Designing a nanobody against 3-dehydroquinate dehydratase

The target is 3-dehydroquinate dehydratase from Rhodobacterales.

Target sequence: MLGFIISEKPGQADAILQRLAQDLIVQGVRLTGAVQETTRLSANQKKSMALHLLPDGPLIGISQDLGPMATGCSLDPDGLEQAVGLMAAALERQPQILLLNKFGKQEAEGRGVRPLIGEALARDIPVLIGVGREKLPLFQAFAGDMAQELPRDLPALLDWCQQHMTV

Starting nanobody, numbered sequentially rather than by an antibody scheme: QVQLQESGGGLVQPGGSLRLSCAASGSTKNAYLMGWYRQTPGNQRELVATIVLGFGIVYADSLKGRFTISRENAENTVYLQMNSLKPEDTAIYYCKYKSYLGGGGTEAYWGQGTQVTVSS

Modelled complex:
Amino acid sequence: MLGFIISEKPGQADAILQRLAQDLIVQGVRLTGAVQETTRLSANQKKSMALHLLPDGPLIGISQDLGPMATGCSLDPDGLEQAVGLMAAALERQPQILLLNKFGKQEAEGRGVRPLIGEALARDIPVLIGVGREKLPLFQAFAGDMAQELPRDLPALLDWCQQHMTV
Amino acid sequence: QVQLQESGGGLVQPGGSLRLSCAASGSTKNAYLMGWYRQTPGNQRELVATIVLGFGIVYADSLKGRFTISRENAENTVYLQMNSLKPEDTAIYYCKYKSYLGGGGTEAYWGQGTQVTVSS
Repeated sequence: MLGFIISEKPGQADAILQRLAQDLIVQGVRLTGAVQETTRLSANQKKSMALHLLPDGPLIGISQDLGPMATGCSLDPDGLEQAVGLMAAALERQPQILLLNKFGKQEAEGRGVRPLIGEALARDIPVLIGVGREKLPLFQAFAGDMAQELPRDLPALLDWCQQHMTV
Repeated sequence: QVQLQESGGGLVQPGGSLRLSCAASGSTKNAYLMGWYRQTPGNQRELVATIVLGFGIVYADSLKGRFTISRENAENTVYLQMNSLKPEDTAIYYCKYKSYLGGGGTEAYWGQGTQVTVSS
């Protein structure tokens, strides 16, 4: 089962998925997944991005500094691949749910966490993923009829998780 | 409804090869997951190899490189090529299809299973 929530603002899906994960962990649920953390180290410095792997780490950097002439933040592909590898290994231990903060450009191109969704679905592990409003058409192009839209509402997400998780 | 017919199982020597086939009939247009699982006595069914449309091909890590899944869209048939077979590959192999029902619902279909025995 694949569920998604629409994120209207950056970090919206990360925030609610973090709270959902905390509640599920307290209930004794075995889960895996990732939420993104963005840090501004000081005034006028570039942002630092990392993935916080659920339930209890590690934190893996996914941005890199390409020098003073580079524009914007850039993805560190080694960090992202490390995070995906750790979650893939966790999926083999049959967690009850996979929580993913973001479907983005990498996933639209068939990389990032997109193969991880396939691995979870193949193991009958429900997946809940955040999708930015701008990326929704790309997400729906390949997942539309099989994916369920869910409200950004913690009680509703908890109910959905309980309905689809296996003991 | 979807009906699944498996074939290609049997007895084989260690190091040998087998090719399993799963022919699907009925309403297959909504199928998004199709693949192979196996079960030994006293254990749960475990993933062998699965095609998940839009998301790729998934193999059990221990079987990667020895087993290959493929499908023929025109015949609604999924194949499992098994090479370098070992005694621990002895199991009942099940074909599975999974279809979406709309509104986030899904339904799974299983074949009756085919026995694979790897023994000298």

All structures and binding outcomes described here come from computational prediction, not from measurement.

1. The candidate F55Y, in the binder's CDR2 loop, ranks far lower than the starting design, which remains the incumbent. Binder F55 lies against target R114, I117, G118, L121, F142 and M146, a largely hydrophobic patch. With tyrosine there, the nanobody can no longer be placed reliably on the target. Tyrosine adds only a hydroxyl group, so a reasonable inference is that the patch lacks either the room for it or a hydrogen-bond partner to offset the cost of burying it.

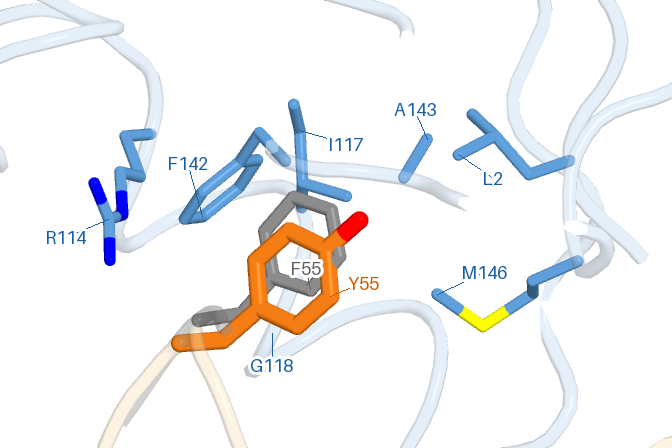
F55Y among target residues including R114, I117 and F142, with the old side chain gray, the new one orange and the target's residues blue. Dashes in these pictures mark polar contacts in a single prediction; the description keeps to bonds found in a majority of the models.

2. V52I, also in CDR2, is predicted to impair binding and is not kept. The valine rests on G118 and L121 of a target helix, whereas the isoleucine candidate has no dependable binding geometry. Because glycine lacks a side chain, a neighbor can approach the helix closely there, and even one extra carbon may crowd the fit.

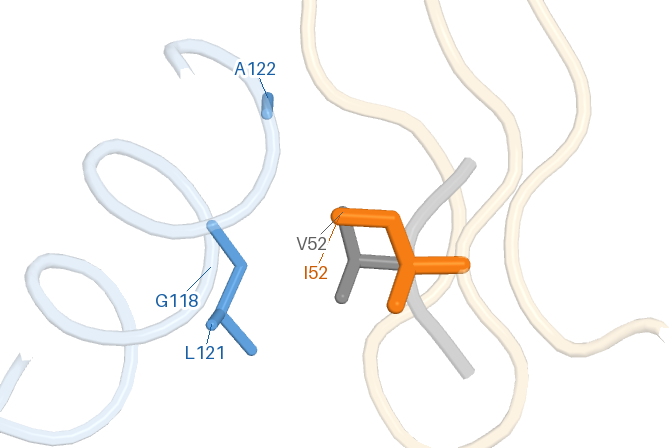
V52I beside target G118, L121 and A122.

3. Y32M/F55G/G103Q alters all three CDRs and ranks far below the incumbent. Beforehand, binder Y32 leans on target M146, binder F55 covers the hydrophobic patch, and binder G103 grazes target Q148. Afterward, the arrangement of the complex is uncertain. Removing the phenyl ring is a plausible cause, since glycine leaves nothing to fill its space, but the three effects cannot be separated.

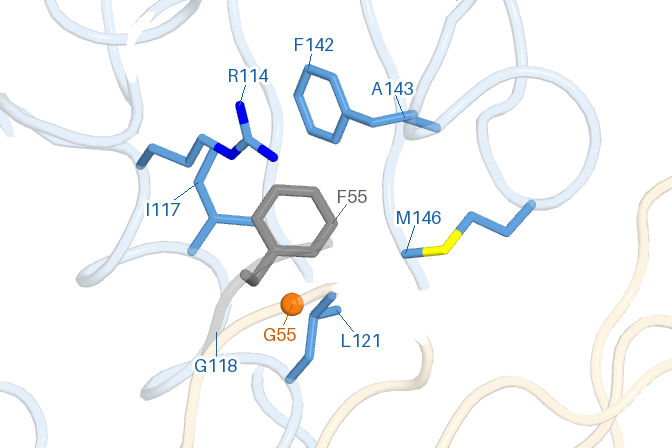
F55G, with the variant laid onto the earlier design's pose, near target R114, I117, L121 and F142.

4. With L33M/Y100T, the ranking is about the same and the incumbent stays. In CDR1, L33 only brushes target L121 and A122, while methionine settles against L121; binder V52 meanwhile loses its contact with that leucine. In CDR3, threonine preserves the tyrosine's packing against target D145 and M146. The gain and loss may cancel, and an aromatic ring seems unnecessary at position 100 in this combination.

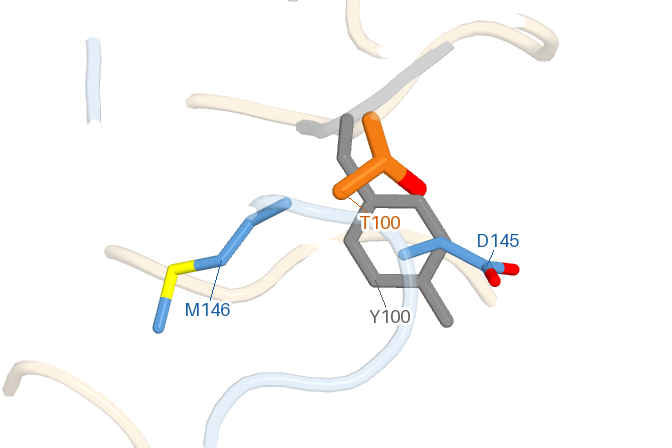
Y100T next to target D145 and M146.

5. G104Q, in CDR3, leaves predicted binding essentially unchanged and is not carried forward. The glycine has only marginal contact with target M1 and Q148, and the glutamine finds no lasting partner. Its amide could form hydrogen bonds, but probably stays in water here.

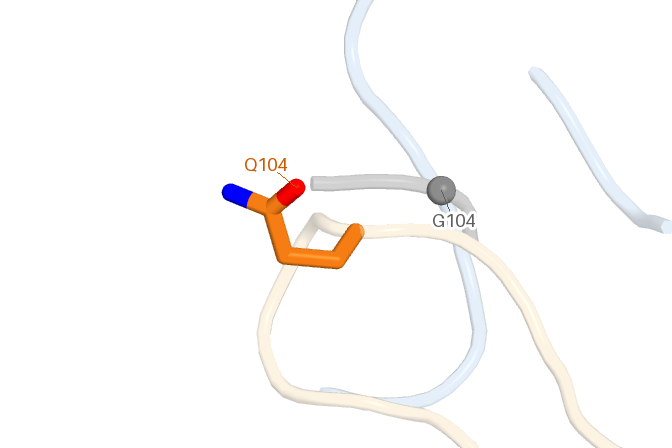
G104Q, with the old binder laid onto the new pose and no target residue close enough to draw.

6. The neighboring substitution G103L ranks about level with the incumbent, which is retained. Leucine skims target Q148 just as glycine does. A hydrophobic side chain generally helps when it has a surface to bury itself against, and this one appears to find none.

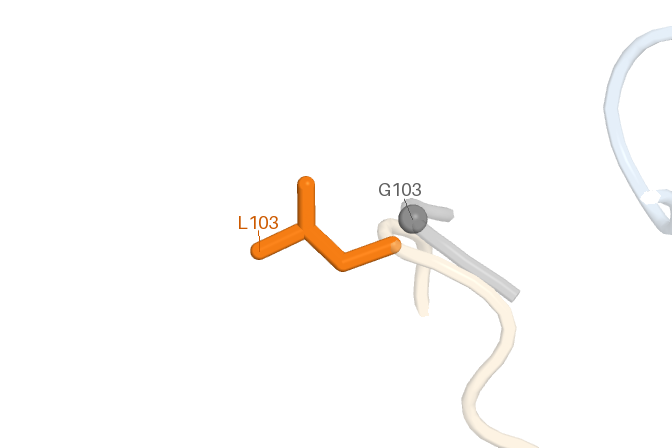
G103L, with no target residue near enough to be shown.

7. L33D/V58F, spanning CDR1 and CDR2, is predicted to impair binding severely and is dropped. In the incumbent, L33 sits at the edge of target L121 and A122, and binder V58 fits against target G118, E119 and A122. The candidate yields no trustworthy pose. Aspartate may bring a charge too near nonpolar surface, or phenylalanine may be too bulky to sit against the helix; both could contribute.

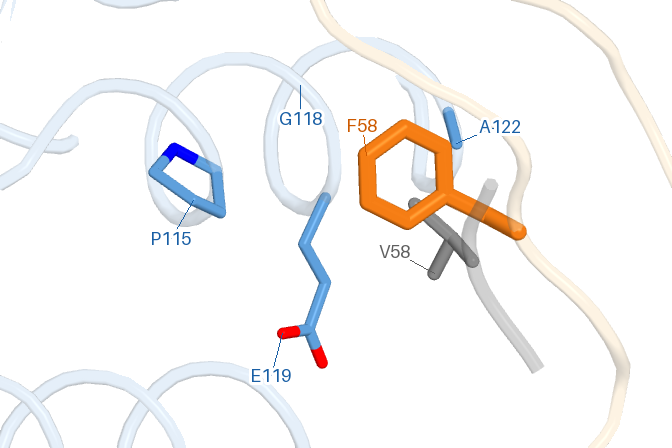
V58F alongside target P115, G118, E119 and A122.

8. G103A makes no appreciable difference to the ranking, so the incumbent stands. The glycine's faint contact with target Q148 gives way to no persistent contact at all. Together with G103L, this suggests that this CDR3 position contributes little to the interface.

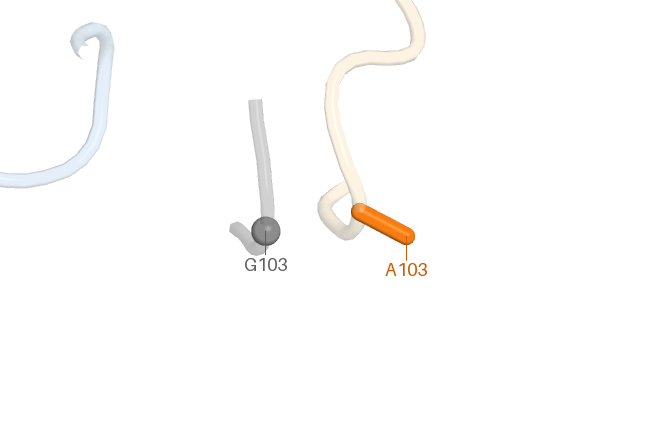
G103A, with no target residue within drawing distance.

9. G102R/T106S, both in CDR3, ranks higher and becomes the incumbent. Neither glycine nor arginine at binder position 102 holds a steady contact with the target, and serine at 106 touches target M1 as lightly as threonine does. The contacts do not explain the gain, and neither substitution can be credited alone.

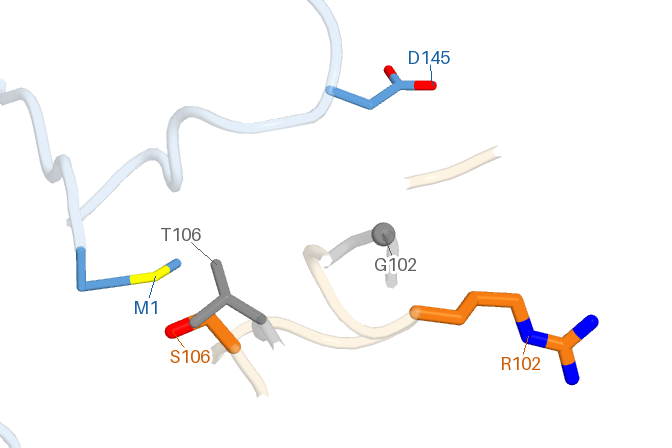
T106S and G102R with target M1 and D145.

10. L33K/Y100P/G105A ranks far lower than the new incumbent. The replaced CDR1 leucine borders target L121 and A122. In CDR3, the tyrosine rests on target D145 and M146, and the glycine lightly meets target M1, Q148 and H164. No well-defined complex emerges for the candidate. Lysine, like aspartate earlier, puts a charge beside nonpolar residues, while proline and alanine restrict the backbone and could reshape CDR3. Any of these might be responsible.

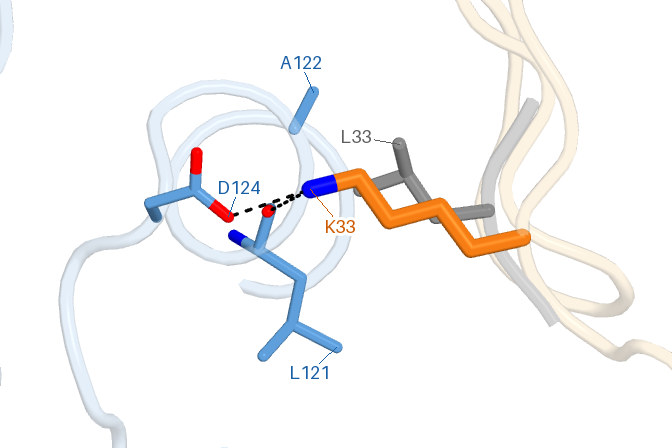
L33K near target L121, A122 and D124.

11. L53R/L101Y/S106Y is predicted to improve binding, and all three substitutions are carried forward. Where serine merely grazes target M1, binder Y106 packs against target M1 and H164 and hydrogen-bonds to the backbone of target L2 and M146. Tyrosine suits such a site because its ring offers a broad surface while holding a hydroxyl far from the loop. Binder position 53, in CDR2, stays in slight contact with target F142 and M146, position 101 in CDR3 remains unengaged, and binder F55 loses its packing on target M146. The contacts point to Y106 as the likeliest contributor, although it is not tested alone.

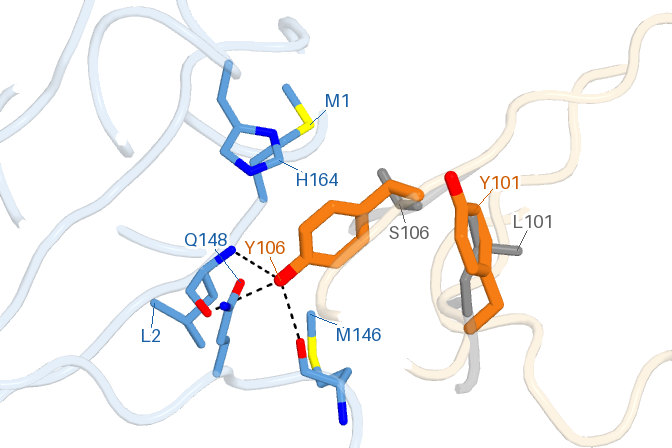
S106Y and L101Y with target M1, L2, M146, Q148 and H164.

12. Y32W/Y106V ranks lower, leaving the incumbent in place. Tryptophan in CDR1 keeps the contact with target M146 and also reaches target L121, and binder F55 regains target M146. Valine at 106 still meets target M1 but gives up target H164 and the backbone hydrogen bonds, which its short, nonpolar side chain cannot make. That loss may outweigh the added packing, though the tryptophan could carry a cost of its own.

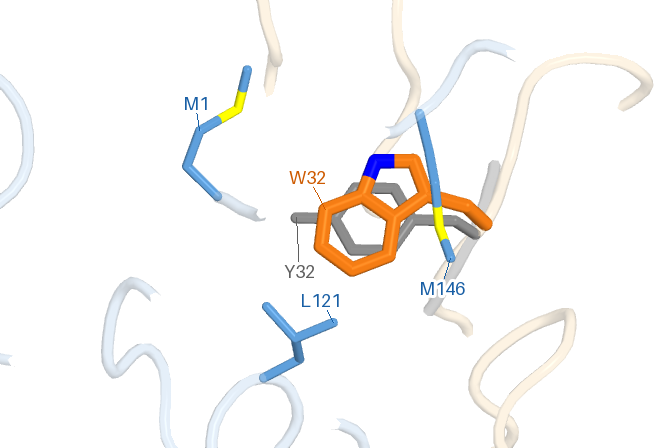
Y32W beside target M1, L121 and M146.

13. The prediction for V52M/K98R/Y100I is impaired binding, and the candidate is set aside. Methionine at 52 keeps target L121 but trades target G118 for A122 and M146. In CDR3, arginine retains the lysine's salt bridge to target D124 and adds packing on target M1, while isoleucine holds target M146 but not D145. Elsewhere, binder R53 gains a salt bridge to target D145, binder F55 exchanges target L2 and R114 for M146, and binder V58 loses target G118. These shifts suggest that CDR2 sits less well on the helix, perhaps displaced by the longer methionine.

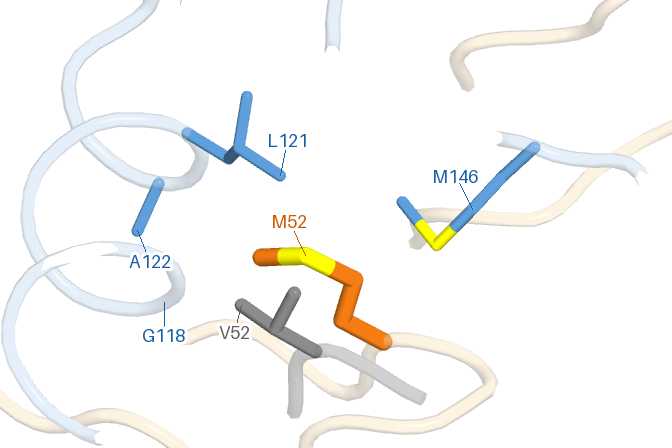
V52M among target G118, L121, A122 and M146.

14. Y32F/L33F/Y59T falls far below the incumbent in rank. Before the change, binder Y32 packs against target M146, binder L33 brushes target L121 and A122, and Y59 in CDR2 just reaches target R123. The candidate's placement is too uncertain for contacts to be read. A missing hydroxyl at 32, extra bulk at 33 or lost support for CDR2 at 59 could each matter, so light contact is no guarantee that a position is free to change.

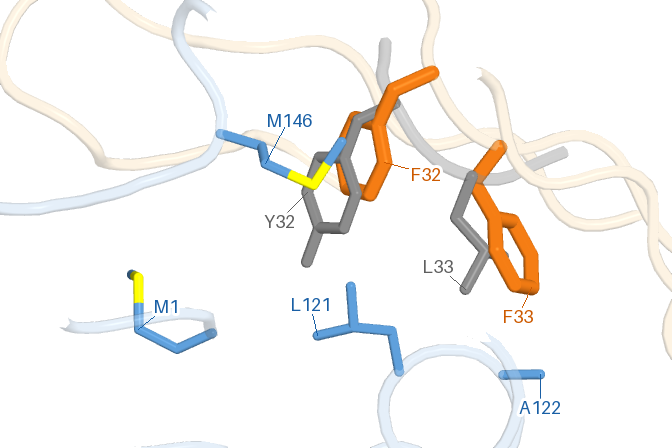
Y32F and L33F near target M1, L121, A122 and M146.

15. K98R on its own ranks higher and gives the next incumbent. The salt bridge with target D124 persists, and the arginine also lies against target M1. Its longer reach and flat guanidinium group probably let it do both jobs. Because this candidate isolates the substitution, it also suggests that the decline in candidate 13 comes from V52M, Y100I or the way the substitutions combine.

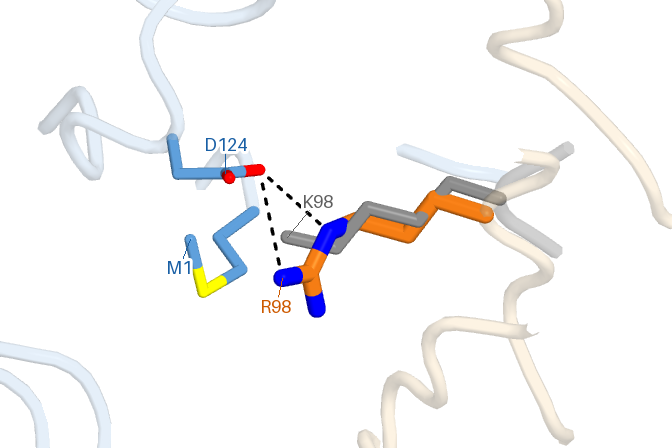
K98R with target M1 and D124.

16. G54F/Y106S is predicted to impair binding greatly and is not adopted. Phenylalanine in CDR2 keeps the glycine's backbone hydrogen bond to target R114 and adds packing on target F142 and M146. Serine reduces the tyrosine's packing and hydrogen bonds to a slight touch on target M1. Binder V52 gains target A122, binder F55 moves from target A143 to L121 and M146, and binder Y32 loses a hydrogen bond to the backbone of target M1. Both the missing tyrosine and a shifted CDR2 may contribute.

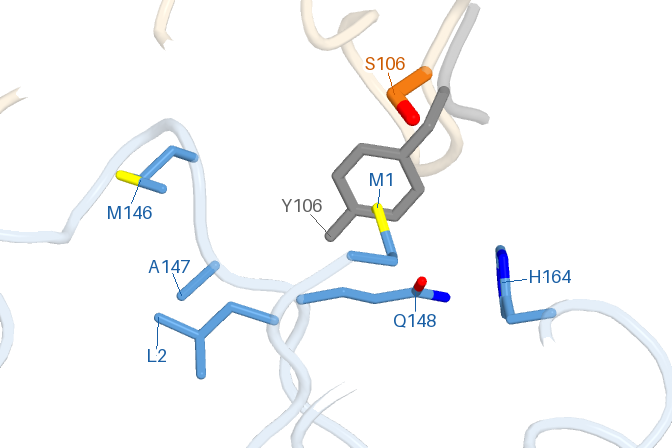
Y106S among target residues including M1, L2, M146 and H164.

17. G54A ranks lower, so the incumbent keeps its glycine. The backbone hydrogen bond to target R114 survives, and the new methyl group meets target F142. Binder V52 again gains target A122, while binder F55 picks up target L121 and M146 at the expense of L2 and A143. Glycine can adopt backbone angles that strain other residues, so it may allow the turn that best seats F55. An added contact does not necessarily mean a better fit.

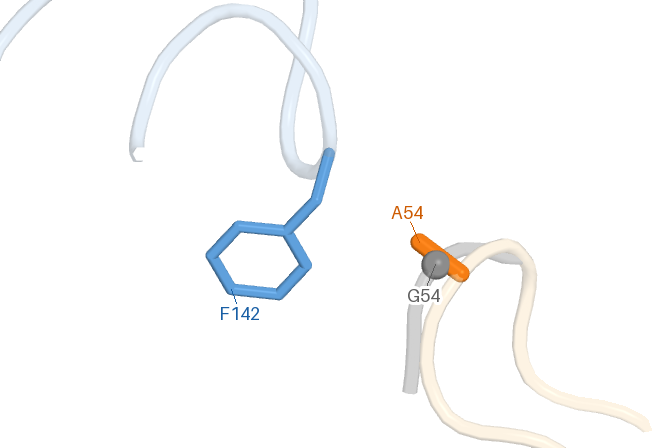
G54A beside target F142.

18. R102G/Y106N, in CDR3, is predicted to impair binding and does not replace the incumbent. Position 102 has no stable target contact either way. Asparagine at 106 packs against target M1 but lacks the contact with target H164 and the hydrogen bonds to target L2 and M146, plausibly because it is too short. Binder Y32 loses its bond to target M1, binder F55 swaps target A143 for M146, and binder L33 gains target L121. Losing the tyrosine is the more visible explanation, but a role for binder R102 cannot be excluded.

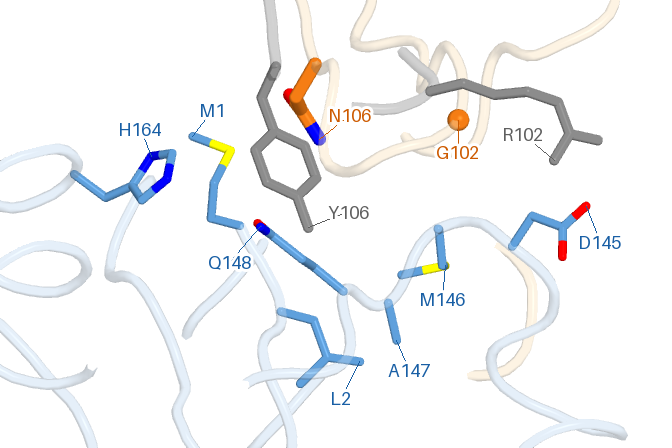
Y106N and R102G with target residues including M1, L2, D145, M146 and H164.

The best design overall is candidate 15, which carries L53R/K98R/L101Y/G102R/T106Y relative to the start. It ranks far higher than the starting nanobody, and its interface is predicted with confidence.

Final sequence: QVQLQESGGGLVQPGGSLRLSCAASGSTKNAYLMGWYRQTPGNQRELVATIVRGFGIVYADSLKGRFTISRENAENTVYLQMNSLKPEDTAIYYCKYRSYYRGGGYEAYWGQGTQVTVSS

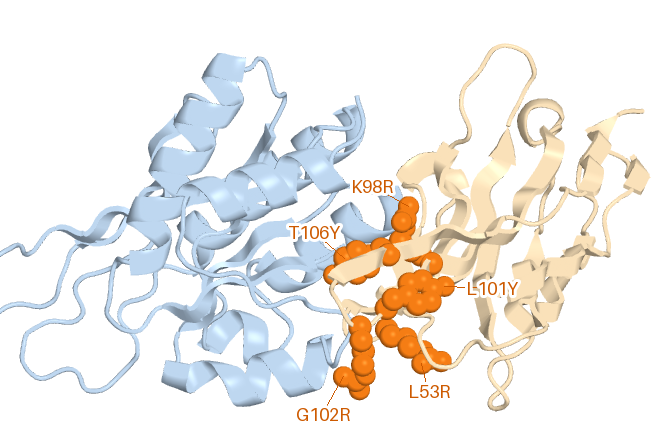
The whole final complex, with the target pale blue, the binder pale orange and the side chains that differ from the start as orange spheres.

Against this target, the predictions favor a close, mostly nonpolar fit along the helix running from target R114 to R123. On the binder, that means phenylalanine at 55, glycine at 54 and a compact valine at 52. Binder L47, T50 and V58 add packing, and framework Y37 hydrogen-bonds to the backbone of target A122, though none of these is varied alone.

Beside the helix, they favor positive side chains facing target D124, supplied by binder K96 and R98, with arginine preferred to lysine at 98. Binder Y32 and Y100 cover target M146. Tyrosine appears best among the residues tried at binder position 106, where it joins packing on target M1 and H164 with hydrogen bonds to the target backbone. Every candidate that removes it ranks lower, although each also carries another substitution.

The predictions argue against a hydroxyl on the ring at binder position 55 and against extra bulk at 52 or 54. Charged or aromatic residues at 33, phenylalanine at 58 and proline at 100 are also suspect, on the weaker evidence of combined substitutions. The side chains tried singly at 103 and 104 find little to touch and bring no predicted benefit.